# Editing a minibinder against a Sphingomonas DUF2147 protein

The target is a DUF2147 domain-containing protein from an unclassified Sphingomonas.

Target sequence: MILSIVLSGAAYAADGITGDWVSQDGKGIVTIAPCGKALCGHITRLTEKARVEGPTTDSHNPNPALRTRSLVGVQVLYGFTEQDGKWEGKIYYPFQGKTYRAYISRQSATSLKVEGCWFIICRTVAWPAAH

Starting binder sequence: QSEEDLEKYLEAKEEFQEFLKKLKKKKKNGEEPDEEDFKELKRLAQKWLDAAEAMGEEEMAFDELEKELLEYLQ

Predicted starting complex, target first:
Amino acid sequence: MILSIVLSGAAYAADGITGDWVSQDGKGIVTIAPCGKALCGHITRLTEKARVEGPTTDSHNPNPALRTRSLVGVQVLYGFTEQDGKWEGKIYYPFQGKTYRAYISRQSATSLKVEGCWFIICRTVAWPAAH
Amino acid sequence: QSEEDLEKYLEAKEEFQEFLKKLKKKKKNGEEPDEEDFKELKRLAQKWLDAAEAMGEEEMAFDELEKELLEYLQ
């Protein structure tokens, strides 16, 4: 039953939204992974588009002390928990320096639907799989 | 096509701002918005954002909407 152990590991990989995803502007790679009992997301890489167009630092952060830090390593998804195939948490948009309530769901095998909301208004964008 | 998109954007923005003005008057008169008021406010805000998206201005429209709603919420 050695093969069943490998299949058990594969079953744990079916979290729905974990993995590496390209942000909607094509500038960042966000890695979604477990953080305690929730999922979190961090910018793990910047694309060539980000290096050309900028910014590459967290320059719009509301805290002036954080504005010079590299965007690589910045947490952008906080505390995502699942309800009926939809993950709810908070998203930080470094280019606006703002944090919103967010909902993430799988749109297809290679795309996430990412919705950011404030009060009664929402924006929905797609994050394609990184590759 | 872009002239039509601009017209739809301006109409949606104006319609939202006029409705929000009505809600501000209600609040000034001691009346709170009801569920139907919030449904309409949400509908008009989304209509404005959709029109802005067609023009590539969704980010600016979202920021403007946030600012106006924060003013209303105090």
């Amino acid at each position: 039953m050695i093969l069943s152990i490998v299949l058990s590991g594969a079953a744990y990989a079916a979290d729905g939204i974990t993995g590496d995803w390209v942000s909607q502007d094509g500038k960042g790679i966000v890695t979604i992974a477990p953080c305690g009992k929730a999922l979190c997301g961090h910018i793990t890489r910047l694309t060539e588009k980000a290096r050309v167009e900028g910014p590459t630092t967290d320059s719009h952060n509301p805290n002036p002390a954080l504005r010079t830090r590299s965007l690589v390593g910045v947490q952008v998804l906080y505390g995502f928990t699942e309800q009926d195939g939809k993950w709810e948490g908070k998203i930080y948009y470094p280019f606006q320096g703002k944090t919103y309530r967010a909902y993430i769901s799988r749109q297809s095998a290679t795309s996430l639907k990412v919705e950011g909301c404030w009060f009664i208004i929402c924006r929905t964008v797609a994050w394609p799989a990184a590759h | 096509q872009s002239e039509e998109d601009l017209e739809k954007y301006l109409e949606a923005k104006e319609e939202f701002q006029e409705f929000l003005k009505k809600l501000k008057k209600k609040k000034k008169n001691g009346e709170e918005p009801d569920e139907e008021d919030f449904k309409e406010l949400k509908r008009l805000a989304q209509k404005w954002l959709d029109a802005a998206e067609a023009m590539g201005e969704e980010e600016m429209a979202f920021d403007e909407l946030e600012k106006e709603l924060l003013e209303y919420l105090q």

All structures and binding changes here are computed predictions, not laboratory measurements.

## The target's hydrophobic loop and Arg123

If the starting binder is edited by Leu41His, Leu69Phe and Leu70Met, it is predicted to bind less strongly. All three leucines rest on a hydrophobic target loop: Leu41, in helix 2, against Ile120, and in helix 3, Leu69 along Trp118 to Ile121 and Leu70 against Trp118. The candidate cannot be placed reliably on the target, and no single edit can be blamed. The starting design remains the current lead.

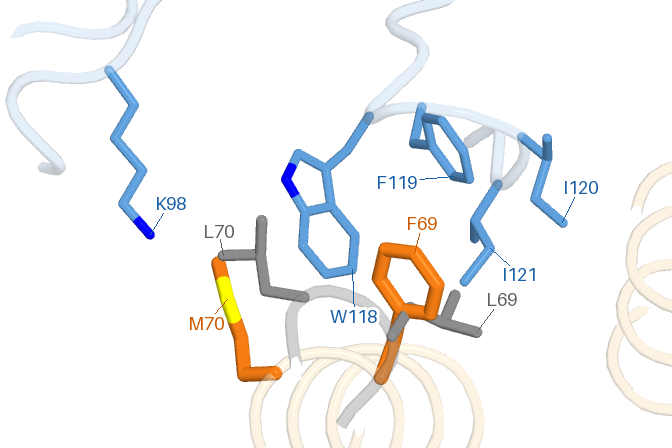
Leu69Phe and Leu70Met near target Lys98 and Trp118 to Ile121, with old side chains gray, new ones orange and target residues blue. In every panel, a dashed line is a polar contact in that particular model; the description keeps to bonds found in a majority of the models.

The Glu58Gly candidate's predicted affinity rises far above the current lead's. Glu58, in helix 3, lies against target Arg123, which glycine only grazes. Meanwhile binder Glu53 gains a salt bridge to that arginine, and binder Gln46 a hydrogen bond to the backbone of target Cys122. Removing the side chain may let helix 2 settle against this target strand. The candidate becomes the current lead.

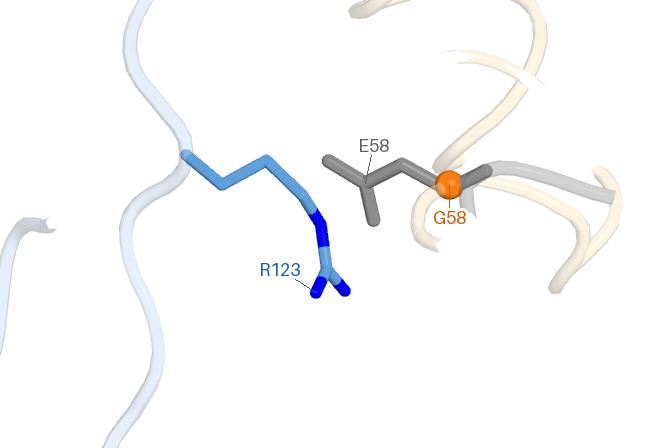
Glu58Gly beside target Arg123.

It would seem that Glu53Asp leaves computed affinity about where it was. The shorter acid on helix 2 gives up packing against target Arg123 but retains the salt bridge, suggesting that charge matters more here than length. The edit is not kept.

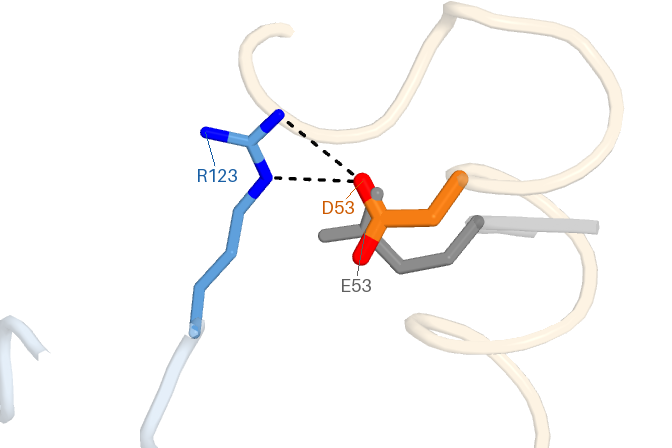
Glu53Asp beside target Arg123.

## Across the target's strands and loop

With Lys42Tyr, Leu49Phe and Phe62Trp, predicted binding deteriorates sharply. In the current lead, Lys42 and Leu49 of helix 2 touch target Ile120 and Arg123 respectively, while Phe62 of helix 3 sits among target Tyr100, Trp118 and Ile121 to Arg123. Larger rings may crowd these sites, but no dependable pose emerges to show it. The edits are dropped.

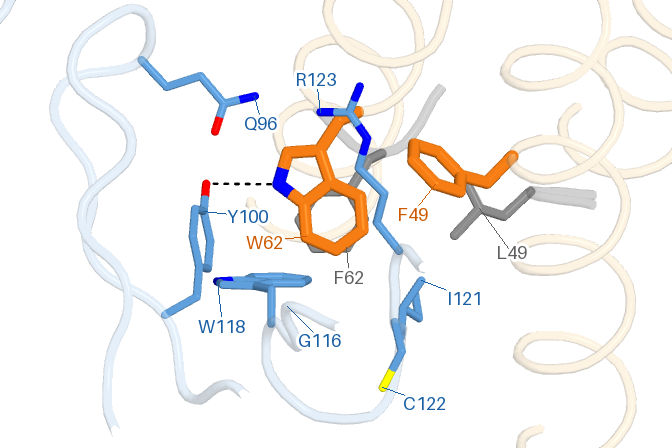
Phe62Trp and Leu49Phe near target Tyr100, Trp118 and Ile121 to Arg123.

The Phe62Leu candidate is expected to bind far less tightly than the current lead. Leucine is still hydrophobic, yet the complex becomes uncertain. The likely reason is that a broad, flat ring can span target Tyr100 and the Ile121 to Arg123 strand, whereas a smaller, branched side chain cannot. The binder keeps Phe62.

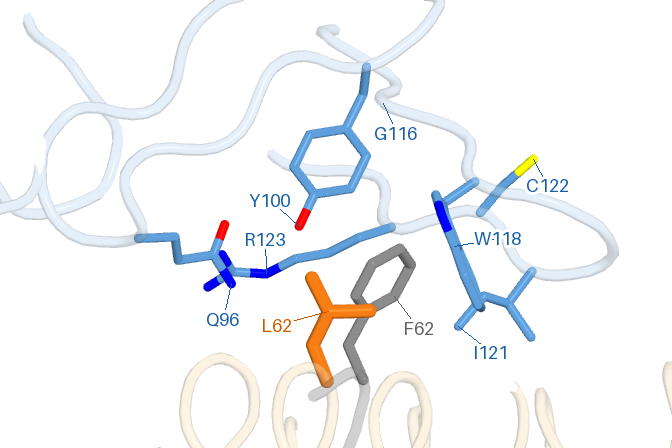
Phe62Leu among target Tyr100, Trp118 and Ile121 to Arg123.

What Leu49Arg, Glu66Gly and Leu69Glu do to modelled binding is reduce it greatly. Binder Glu66, in helix 3, forms a salt bridge with target Lys98, hydrogen-bonds to Tyr100 and leans on Trp118, and glycine has no side chain to do so. The other edits put a positive charge near target Arg123 and a negative one against the hydrophobic loop. Any of these could explain the lack of a convincing pose, and none is kept.

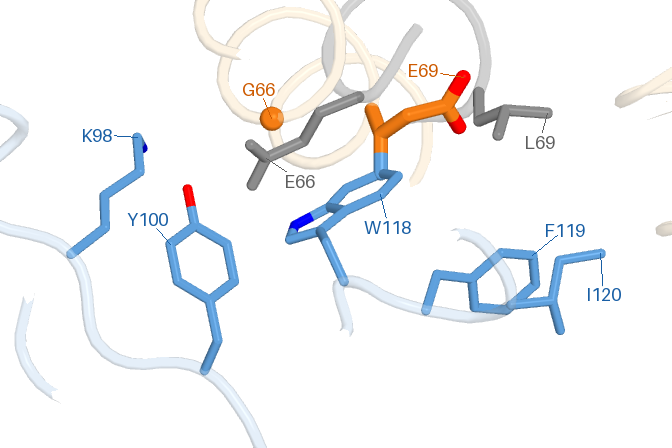
Glu66Gly and Leu69Glu near target Lys98, Tyr100 and Trp118 to Ile120.

If the current lead is edited by Glu53Trp, it is predicted to bind much less strongly. Where the indole would sit is unclear, but it cannot replace the salt bridge to target Arg123. Lost charge, added bulk or both may be responsible, and the edit is discarded.

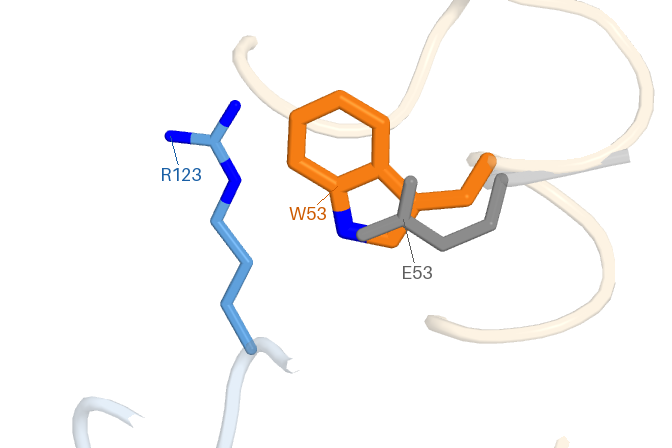
Glu53Trp beside target Arg123.

The Leu69Gln candidate's computed affinity sinks far below the current lead's. Leucine covers target Trp118, Phe119 and Ile120, and with glutamine the binder finds no well-defined placement. An amide is costly to bury without hydrogen-bond partners, which probably makes it a poor match for these side chains. Leu69 stays.

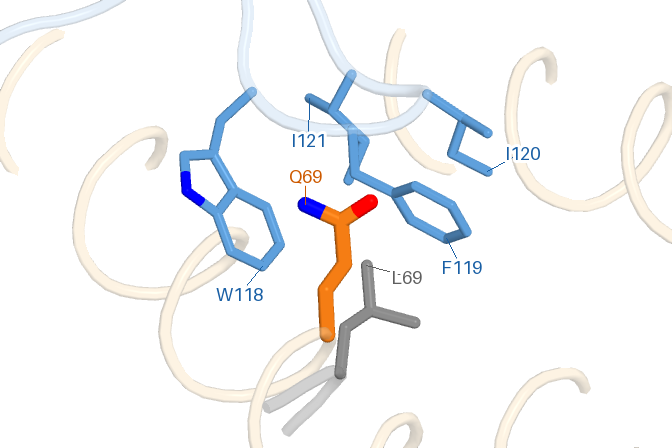
Leu69Gln near target Trp118 to Ile121.

## Around target Ile120, Gln96 and Trp118

Leu41Ala appears to leave predicted affinity essentially unchanged. Leucine presses on target Ile120, whereas alanine scarcely reaches it, so this contact seems to contribute little. The current lead retains Leu41.

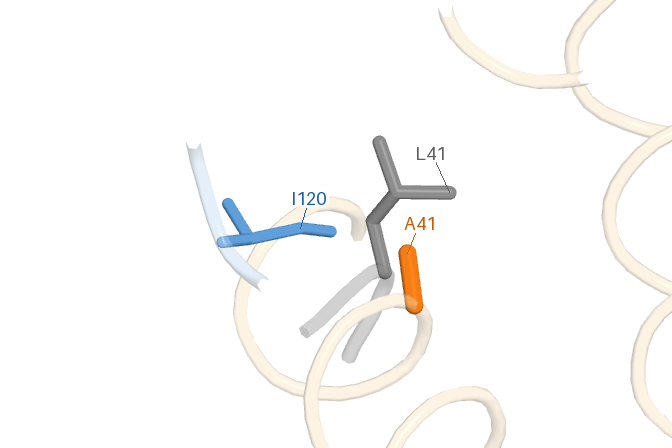
Leu41Ala beside target Ile120.

For Glu53Phe, Glu59Lys and Leu65Arg together, modelled binding deteriorates severely. In the current lead, Glu53 pairs with target Arg123, and in helix 3, Glu59 hydrogen-bonds to target Gln96 and Leu65 touches target Ile121. The new contacts cannot be trusted. Removing acids and adding positive charge near an arginine is plausibly unfavorable, though the effects cannot be separated. The candidate is set aside.

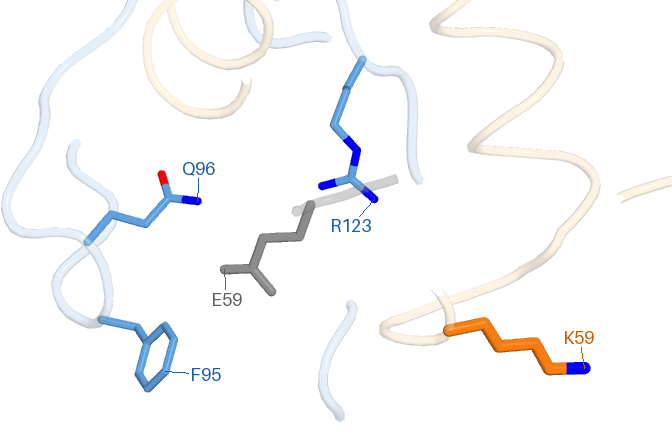
Glu59Lys, laid onto the earlier design's pose, near target Phe95, Gln96 and Arg123.

The Leu70Asp candidate should, by prediction, bind about as well as the current lead. Aspartate still contacts target Trp118, although binder Gln46 loses its hydrogen bond to the target Cys122 backbone. Position 70 thus seems more tolerant of polarity than its neighbor 69, perhaps because a charge there can still reach water. The edit is not carried forward.

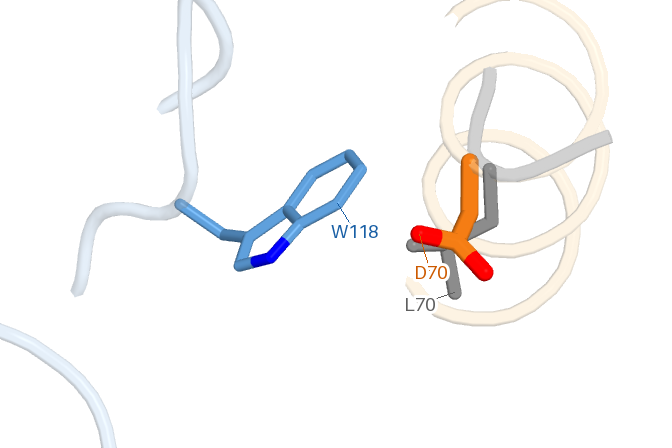
Leu70Asp beside target Trp118.

What Leu41Tyr does to predicted binding is reduce it drastically. Leucine fits against target Ile120, but tyrosine yields no credible complex. Since alanine is tolerated, the trouble is more likely the bulky, partly polar ring than the missing leucine, which would also fit the earlier candidate carrying histidine here. The current lead stands.

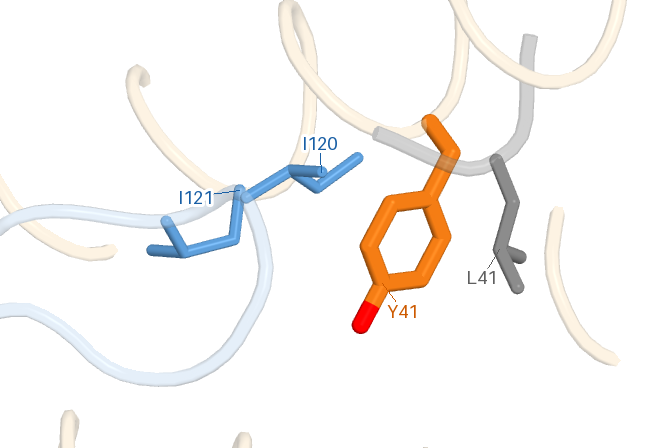
Leu41Tyr near target Ile120 and Ile121.

If the binder is edited by Ala45Pro, it is expected to bind far less strongly. Alanine, in helix 2, just brushes target Ile121. Proline makes fuller contact, but binder Phe38 loses its contact with target Phe119, and binder Leu69 with target Ile120. Lacking a backbone amide hydrogen, proline may distort the helix and disturb the surrounding fit. The edit is rejected.

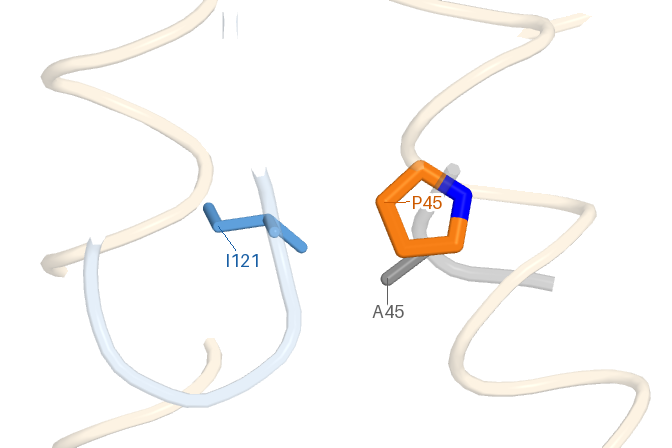
Ala45Pro beside target Ile121.

## Target Arg123, Phe119 and the periphery

It would seem that Glu53Asp, Glu59Gln and Glu68Leu leave predicted affinity higher. Binder Asp53 retains both the packing and the salt bridge with target Arg123. At position 59, the hydrogen bond to target Gln96 gives way to packing against it and a hydrogen bond to Arg123. Position 68, in helix 3, has no persistent target contact before or after. Glu53Asp alone made little difference, so the new hydrogen bond is an attractive explanation, but no candidate isolates it. All three edits enter the current lead.

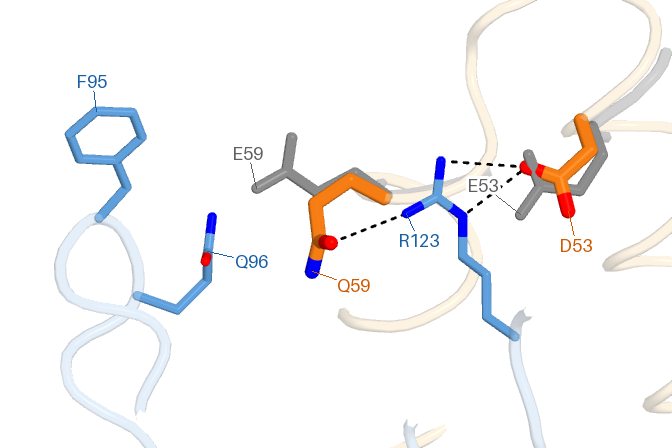
Glu59Gln and Glu53Asp near target Phe95, Gln96 and Arg123.

With Asp34Thr, Phe38Met and Asp50Lys, computed binding improves on the current lead. Phe38, in helix 2, only skims target Phe119, while the flexible methionine lies against both Phe119 and Ile120. Binder positions 34, in a loop, and 50, in helix 2, make no lasting target contact in either form. Closer packing may explain the gain, although the shift in overall charge could also matter. This candidate becomes the current lead.

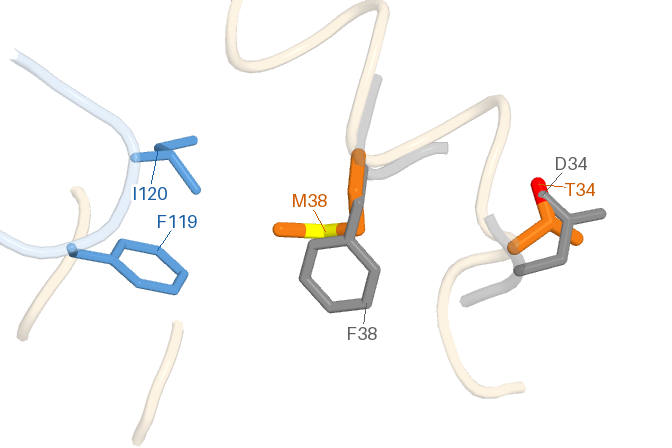
Phe38Met and Asp34Thr, with target Phe119 and Ile120.

The Glu3Asn candidate is expected to bind about as well as the current lead. Neither side chain at this helix 1 position engages the target steadily, consistent with the lack of effect. The edit is not kept.

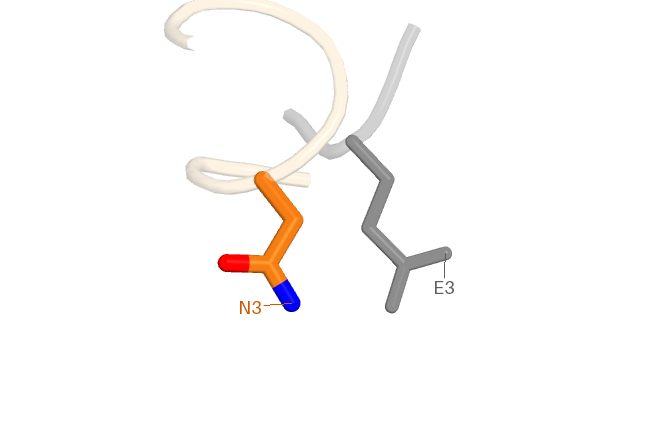
Glu3Asn, with no target residue close enough to draw.

## The whole interface

The best design carries Asp34Thr, Phe38Met, Asp50Lys, Glu53Asp, Glu58Gly, Glu59Gln and Glu68Leu. It is predicted to bind far better than the start, with a confidently modelled interface.

Final binder sequence: QSEEDLEKYLEAKEEFQEFLKKLKKKKKNGEEPTEEDMKELKRLAQKWLKAADAMGEGQMAFDELEKLLLEYLQ

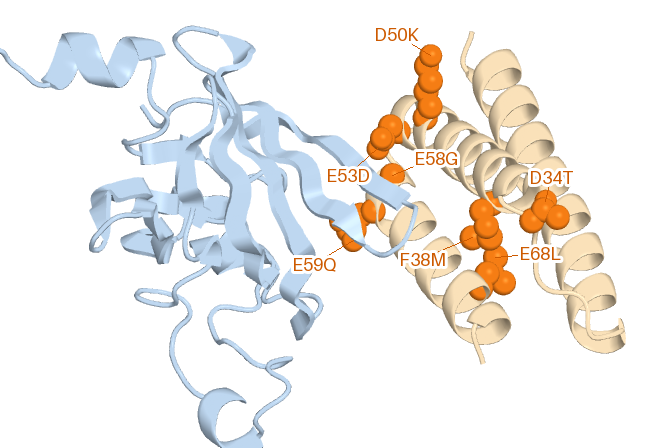
The final complex, with the target pale blue, the binder pale orange and side chains that differ from the start as orange spheres.

The predictions favor a binder that covers the target's Trp118 to Ile120 loop and adjoining strands with well-fitted nonpolar side chains. Single edits argue most clearly for phenylalanine at binder position 62 and leucine at 69. Binder Met38, Lys42 and Leu73 extend that cover, while position 41 tolerates alanine and 70 tolerates aspartate.

Around target Arg123, they favor an acid at binder position 53, glycine over glutamate at 58 and possibly glutamine at 59. Binder Glu66 pairs with target Lys98 and Tyr100, and binder Gln46 with the target Cys122 backbone, though neither is tested alone.

They disfavor large aromatic rings at binder positions 41 and 53, shrinking 62 to leucine, a polar side chain at 69 and proline at 45. Added positive charge near target Arg123 also looks unfavorable, although that evidence comes only from combined edits.